User: A threonine on one of the target's helices sits beneath all three binding loops of this nanobody. The target is an antibiotic biosynthesis monooxygenase family protein from Sphaerisporangium.

Target: MLAYINTFVIKGDDRVFEELMAAHEEYLRTQPGFGGFELNRSDTRPGEYVNIVQWSDEDSHARLRSTKTFQVQVTNMLGIADVSCSEVVVAGADADVQSSAQSV

Starting nanobody: QVKLEESGGGLVQAGGSLRLSCAASGSTFRIGNLGWFRQAPGKEREFVADIYLNSGIIYYADSVKGRFTIYRDNYKNTVYLQMNSLKPEDTAVYYCNALVIGTTDDYWGQGTQVTVSS

Predicted complex (target, then binder):
Amino acid sequence: MLAYINTFVIKGDDRVFEELMAAHEEYLRTQPGFGGFELNRSDTRPGEYVNIVQWSDEDSHARLRSTKTFQVQVTNMLGIADVSCSEVVVAGADADVQSSAQSV
Amino acid sequence: QVKLEESGGGLVQAGGSLRLSCAASGSTFRIGNLGWFRQAPGKEREFVADIYLNSGIIYYADSVKGRFTIYRDNYKNTVYLQMNSLKPEDTAVYYCNALVIGTTDDYWGQGTQVTVSS
């Protein structure tokens, strides 16, 4: 599993961003290779969000990026938010396996 | 409204290069994404490359990575597709596409034919 971690700094309305991100999550859940979605709002830094999306592999994310729906949704999110940090890390399967092994 | 006009297509031998241009006109200041798609006869239109104009983020289809480069002219509402190491399977009509911020609608050019002969 790969985790795509993006920090968004909102230029516009937080509620509009949250609505766009909810629609984005709904779409992502229908896509092959989807592994999970988190959106975390900062309690102390207004307009700052951390989004974590998990995908089975890079090929699954590449297929997503080629879809019109993804392109439209990301175009609209980047119209009202900047991305201040972007990372891709190994997550999910390794973390879940390690947690399960430790709990056994 | 946004109008897109492609140019730069033509006939080229395998291994050759072409540069496509897409000039955007009309209400262009809200364009958030410019990109290229292609359609070969009897096949569905497929994504080639795009650029998110606010961020500079660029994506390529796997079939063109390392051979094609998308870029824009900051002073003209024009996006380019530099196509190197062309193969017969790159033969298609190439379409420019624009996405406007705040809508679900997109805009398409008329297309430009690229033919790669062996």

How do they meet?

Advisor: The threonine is the target's T75, touched by the nanobody's N33, Y52 and L99, numbered sequentially along the chain rather than by an antibody scheme. Every structure and binding effect here is computed, not measured. Each variant is compared with the working design, the best so far.

User: What does N33->L do in CDR1?

Advisor: Predicted binding is weaker. Leucine rests against the target's Q71 instead of T75. The binder's F47 also loses contact with Q71, and its T103 loses a backbone hydrogen bond to the target's N76.

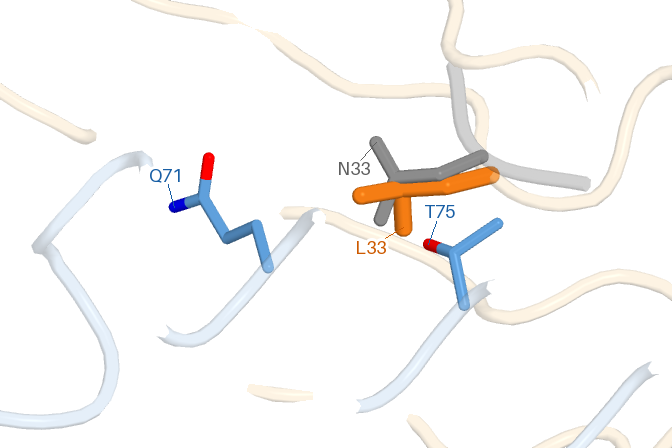
N33->L near the target's Q71 and T75, with the old side chain gray, the new one orange and target residues blue. Only one of the repeated predictions is pictured each time, with dashes for its possible hydrogen bonds; the text follows the consensus of the predictions, so the two can differ.

User: And G32->L in CDR1 with Y59->I in CDR2?

Advisor: The pair underperforms badly in silico, with no reliable pose. G32 only grazes the target's T75, while the binder's Y59 lies against the target's R65 and F70. Added bulk or the lost ring could be responsible.

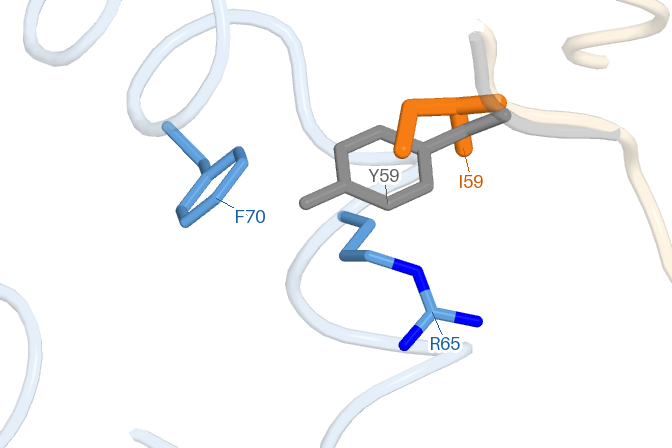
Y59->I with the target's R65 and F70.

User: What about G32->N alone?

Advisor: Predicted binding is much weaker, and no dependable pose emerges. Glycine's faint contact with the target's T75 hardly explains this; the loop may need its small size or backbone flexibility.

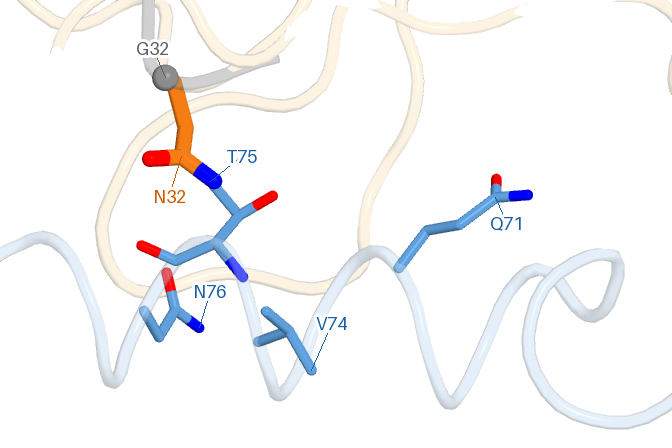
G32->N with the target's Q71, V74, T75 and N76.

User: In CDR3, how do L99->G and I101->L fare?

Advisor: They are predicted to diminish binding sharply, leaving the placement uncertain. L99 covers the target's Q71, V72 and T75, and I101 sits on its G79. Stripping away the side chain at 99 is a plausible cause, though neither mutation is isolated.

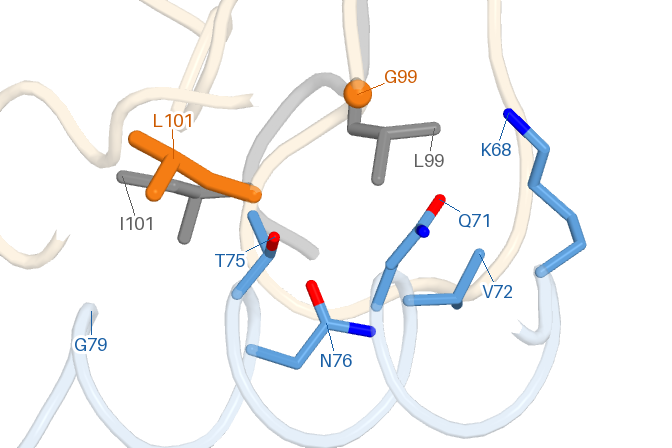
L99->G and I101->L with the target's Q71, V72, T75 and G79.

User: Y52->F with S55->T, in CDR2?

Advisor: This variant is predicted to bind far more weakly, without a credible pose. Y52 contacts the target's V74, T75 and L78, and S55 brushes L78. Either the missing hydroxyl or the added methyl might matter.

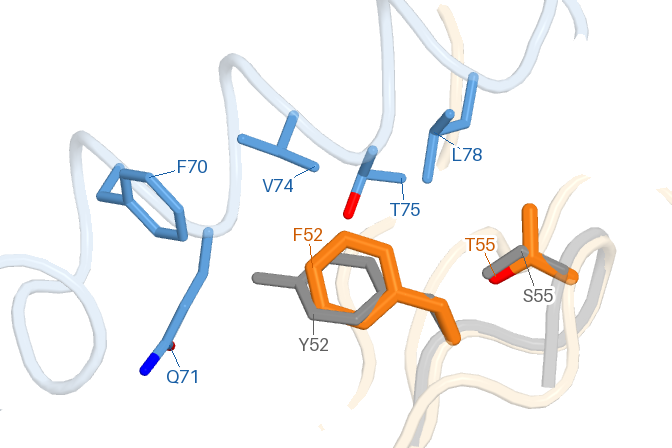
Y52->F and S55->T with the target's V74, T75 and L78.

User: And S55->A?

Advisor: Predicted binding is stronger. Alanine settles against the target's L78, which serine scarcely reaches, and a methyl probably suits that hydrophobic neighbor better. The working design now carries A55.

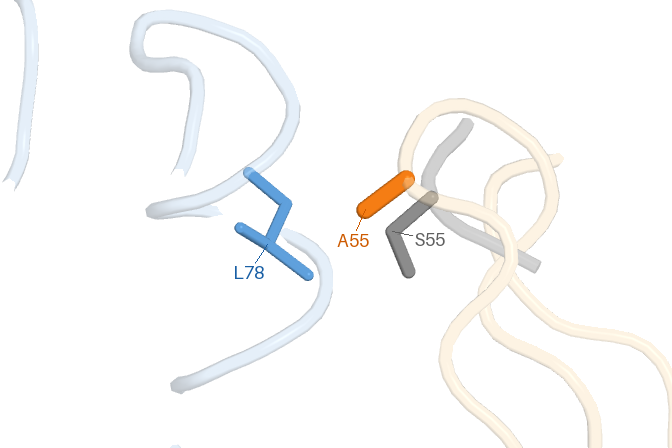
S55->A with the target's L78.

User: What about Y52->W, N54->K, N97->D and G102->L together?

Advisor: Predicted binding is far weaker, and the model finds no convincing pose. The mutations disturb Y52's packing along the helix and the residues that hydrogen-bond to the target's L78 backbone, K68 and N76, respectively. No single one can be blamed.

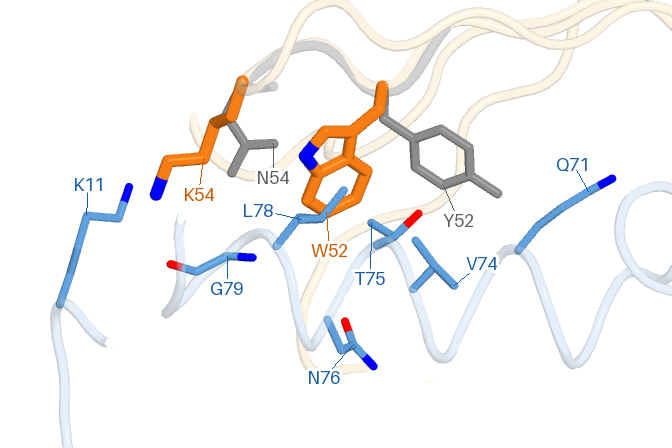
Y52->W and N54->K with the target's V74, T75, L78 and G79.

User: G102->L by itself?

Advisor: It underperforms in silico. Leucine keeps the backbone hydrogen bond to the target's N76 and adds packing against N76 and I80, so the contacts don't explain the decline.

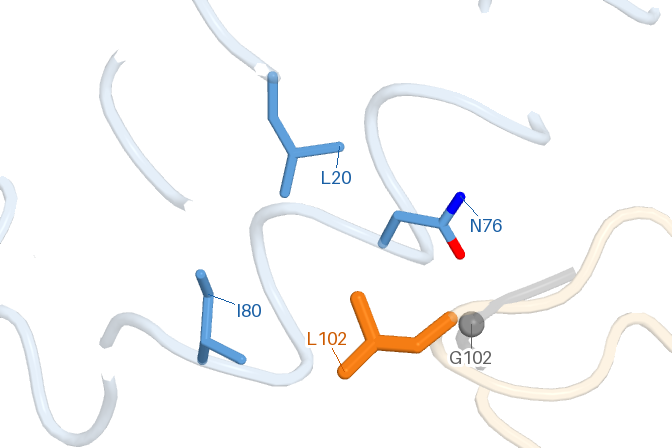
G102->L with the target's L20, N76 and I80.

User: How does A55->D do?

Advisor: It is predicted to diminish binding. Aspartate still touches the target's L78 and gains a hydrogen bond to the backbone of its V83, but sits near its D82. Repulsion between the acids probably outweighs the new bond.

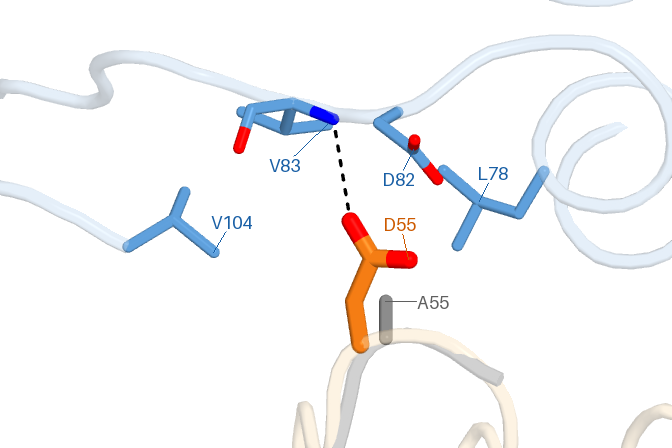
A55->D with the target's L78, D82 and V83.

User: F29->S in CDR1 with D106->E in CDR3?

Advisor: Predicted binding is essentially unchanged. Neither residue at 29 makes lasting contact, and glutamate preserves the salt bridge to the target's K68 while adding some packing. The working design stays as it is.

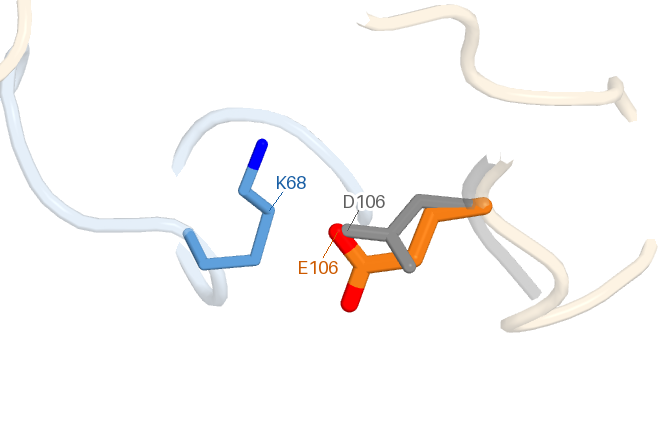
D106->E with the target's K68.

User: What happens with N33->S, N54->V, L99->E and G102->E?

Advisor: The variant is predicted to bind much more weakly, in a different pose. S33 and E99 abandon the target's T75 and hydrogen-bond around its K68 and T69, with E99 also reaching its Y27. The bonds from 54 and 102 to the target's L78 and N76 disappear. The new polar contacts apparently cannot replace the original fit.

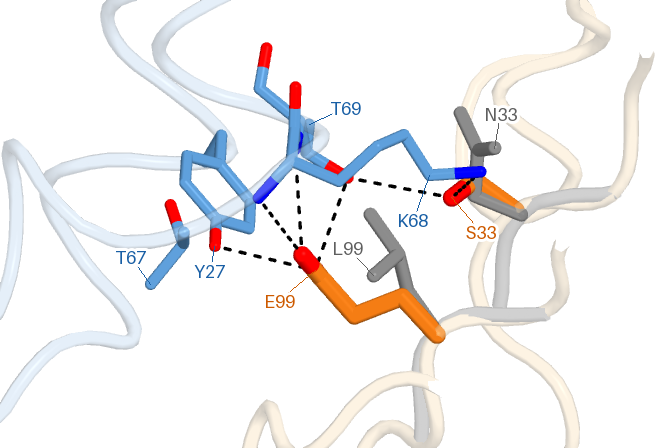
L99->E and N33->S with the target's Y27, K68 and T69.

User: And N54->I?

Advisor: Predicted binding is weaker. Asparagine hydrogen-bonds to the backbone of the target's L78; isoleucine's side chain cannot, and only skims L78 and G79. This position seems to need a polar group.

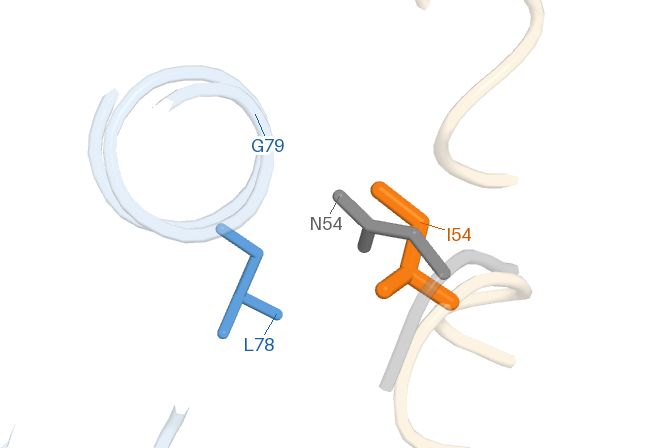
N54->I with the target's L78 and G79.

User: What about N33->Y with G102->L?

Advisor: The pair outperforms in silico, and both join the working design. Tyrosine keeps contact with the target's T75 while adding packing and a hydrogen bond at its Q71. L102 lies against the target's N76 and retains the backbone bond, although the binder's T103 loses its own and D106 loses its salt bridge. Since G102->L alone underperforms, tyrosine probably drives the gain.

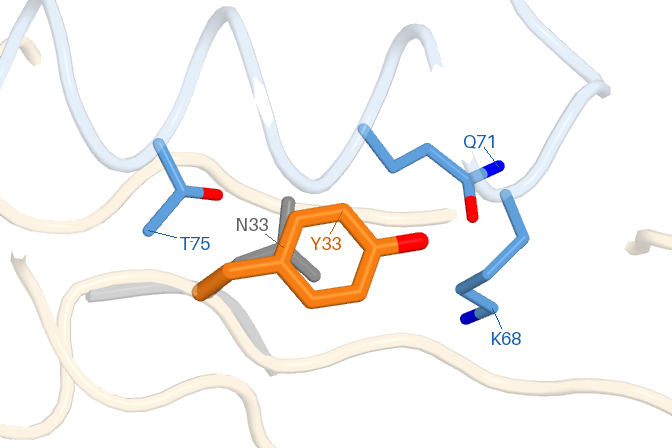
N33->Y with the target's K68, Q71 and T75.

User: Then Y33->I?

Advisor: Predicted binding is far weaker, with no trustworthy pose. Isoleucine lacks the ring that spans the target's Q71 and T75 and the hydroxyl available for bonding. With leucine also trailing asparagine, a purely aliphatic side chain seems ill-suited to these polar neighbors.

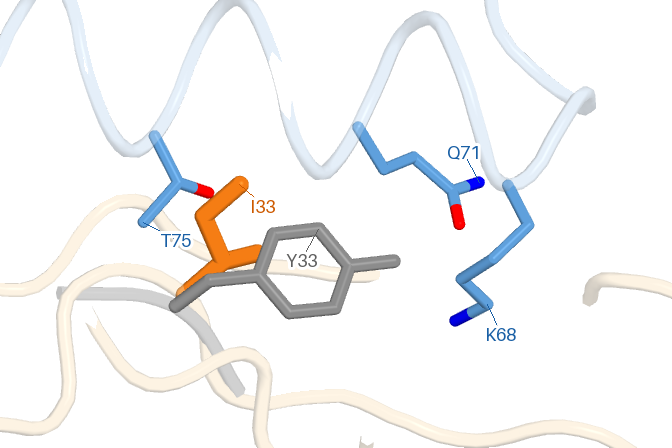
Y33->I with the target's K68, Q71 and T75.

User: How about F29->S, A55->G, I101->Y and D106->E?

Advisor: Together they are predicted to boost binding, and all are carried forward. Y101 covers the target's T75, L78 and G79, where isoleucine reaches only G79. G55 gives up its contact, but neighboring N54 gains hydrogen bonds to the target's D82 and A81 backbone. The binder's T103 regains its bond, E106 rests on the target's K68, and S29 stays clear. The mutations at 29 and 106 are neutral as a pair earlier, which points to 55, 101 or both.

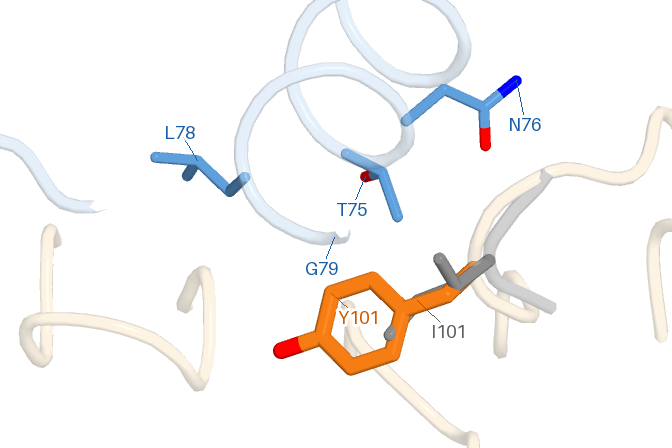
I101->Y with the target's T75, N76, L78 and G79.

User: G32->N, Y33->T, Y52->F and N54->Y?

Advisor: This set underperforms severely in silico and yields no reliable pose. It removes Y33's ring from the target's Q71 and T75, along with Y52's hydroxyl and N54's hydrogen-bonding amide. G32->N is already damaging alone, so the others' shares are unclear.

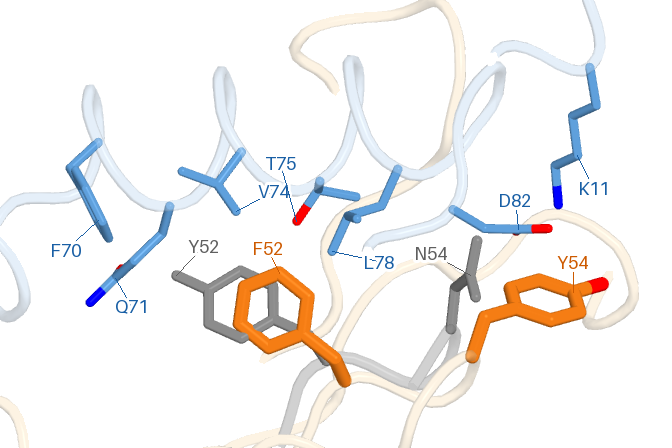
N54->Y and Y52->F with the target's V74, T75, L78 and D82.

User: What does Y101->V do?

Advisor: It is predicted to diminish binding greatly. The pose shifts, and valine just grazes the target's T75, losing L78 and G79. Smaller than either tyrosine or the original isoleucine, it probably cannot reach across this patch.

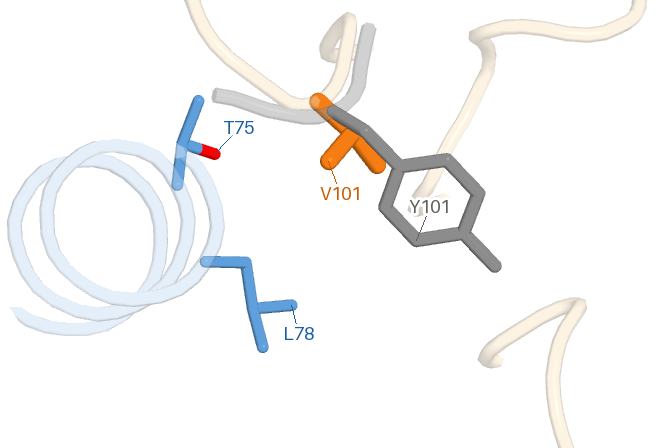
Y101->V with the target's T75 and L78.

User: And Y52->F, Y59->I, L99->G and L102->I?

Advisor: Predicted binding is much weaker, and the placement is uncertain. The binder's Y52 and L99 flank the target's T75, Y59 touches its R65, and L102 contacts its N76 and I80. With all of these altered together, the cause cannot be assigned.

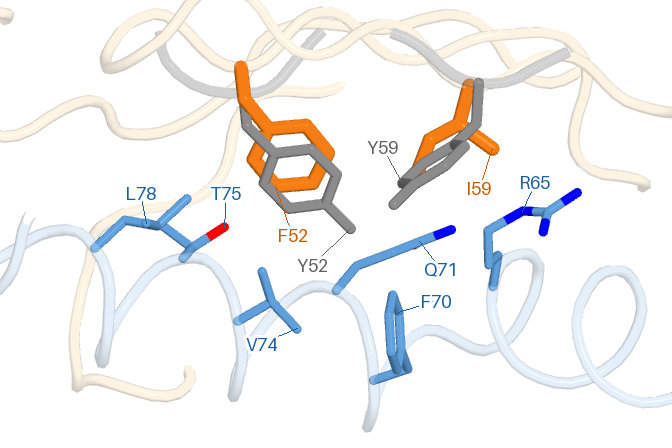
Y52->F and Y59->I with the target's R65, Q71, V74, T75 and L78.

User: Which design comes out best overall?

Advisor: The one carrying F29->S, N33->Y, S55->G, I101->Y, G102->L and D106->E. It is predicted to bind far more tightly than the start, with a confidently modelled interface.

Final nanobody: QVKLEESGGGLVQAGGSLRLSCAASGSTSRIGYLGWFRQAPGKEREFVADIYLNGGIIYYADSVKGRFTIYRDNYKNTVYLQMNSLKPEDTAVYYCNALVYLTTDEYWGQGTQVTVSS

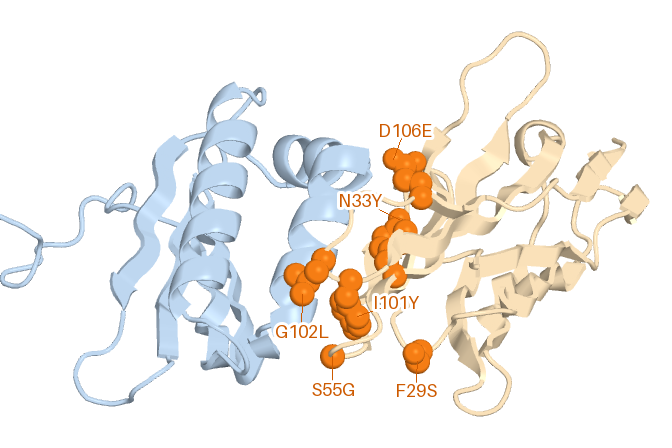
The final complex, with the target pale blue, the binder pale orange and side chains that differ from the start as orange spheres.

User: So what does this target want from a binder?

Advisor: The predictions favor broad coverage of the target's helical stretch from Q71 to G79, centered on T75. On the binder, that means tyrosine at 33 for packing and hydrogen bonding, and a large side chain such as tyrosine at 101. Y52 and L99 complete the cover, though neither is varied alone.

Around that core, they favor asparagine at 54 to bond with the target's D82 and nearby backbone, a small uncharged residue at 55, and glycine at 32. The best design also keeps the backbone bonds from 102 and 103 to the target's N76, and N97's bond to its K68; leucine at 102 appears in an improvement only alongside Y33.

They disfavor aliphatic side chains at 33 or 54, valine at 101, asparagine at 32, and an acid at 55 beside the target's D82.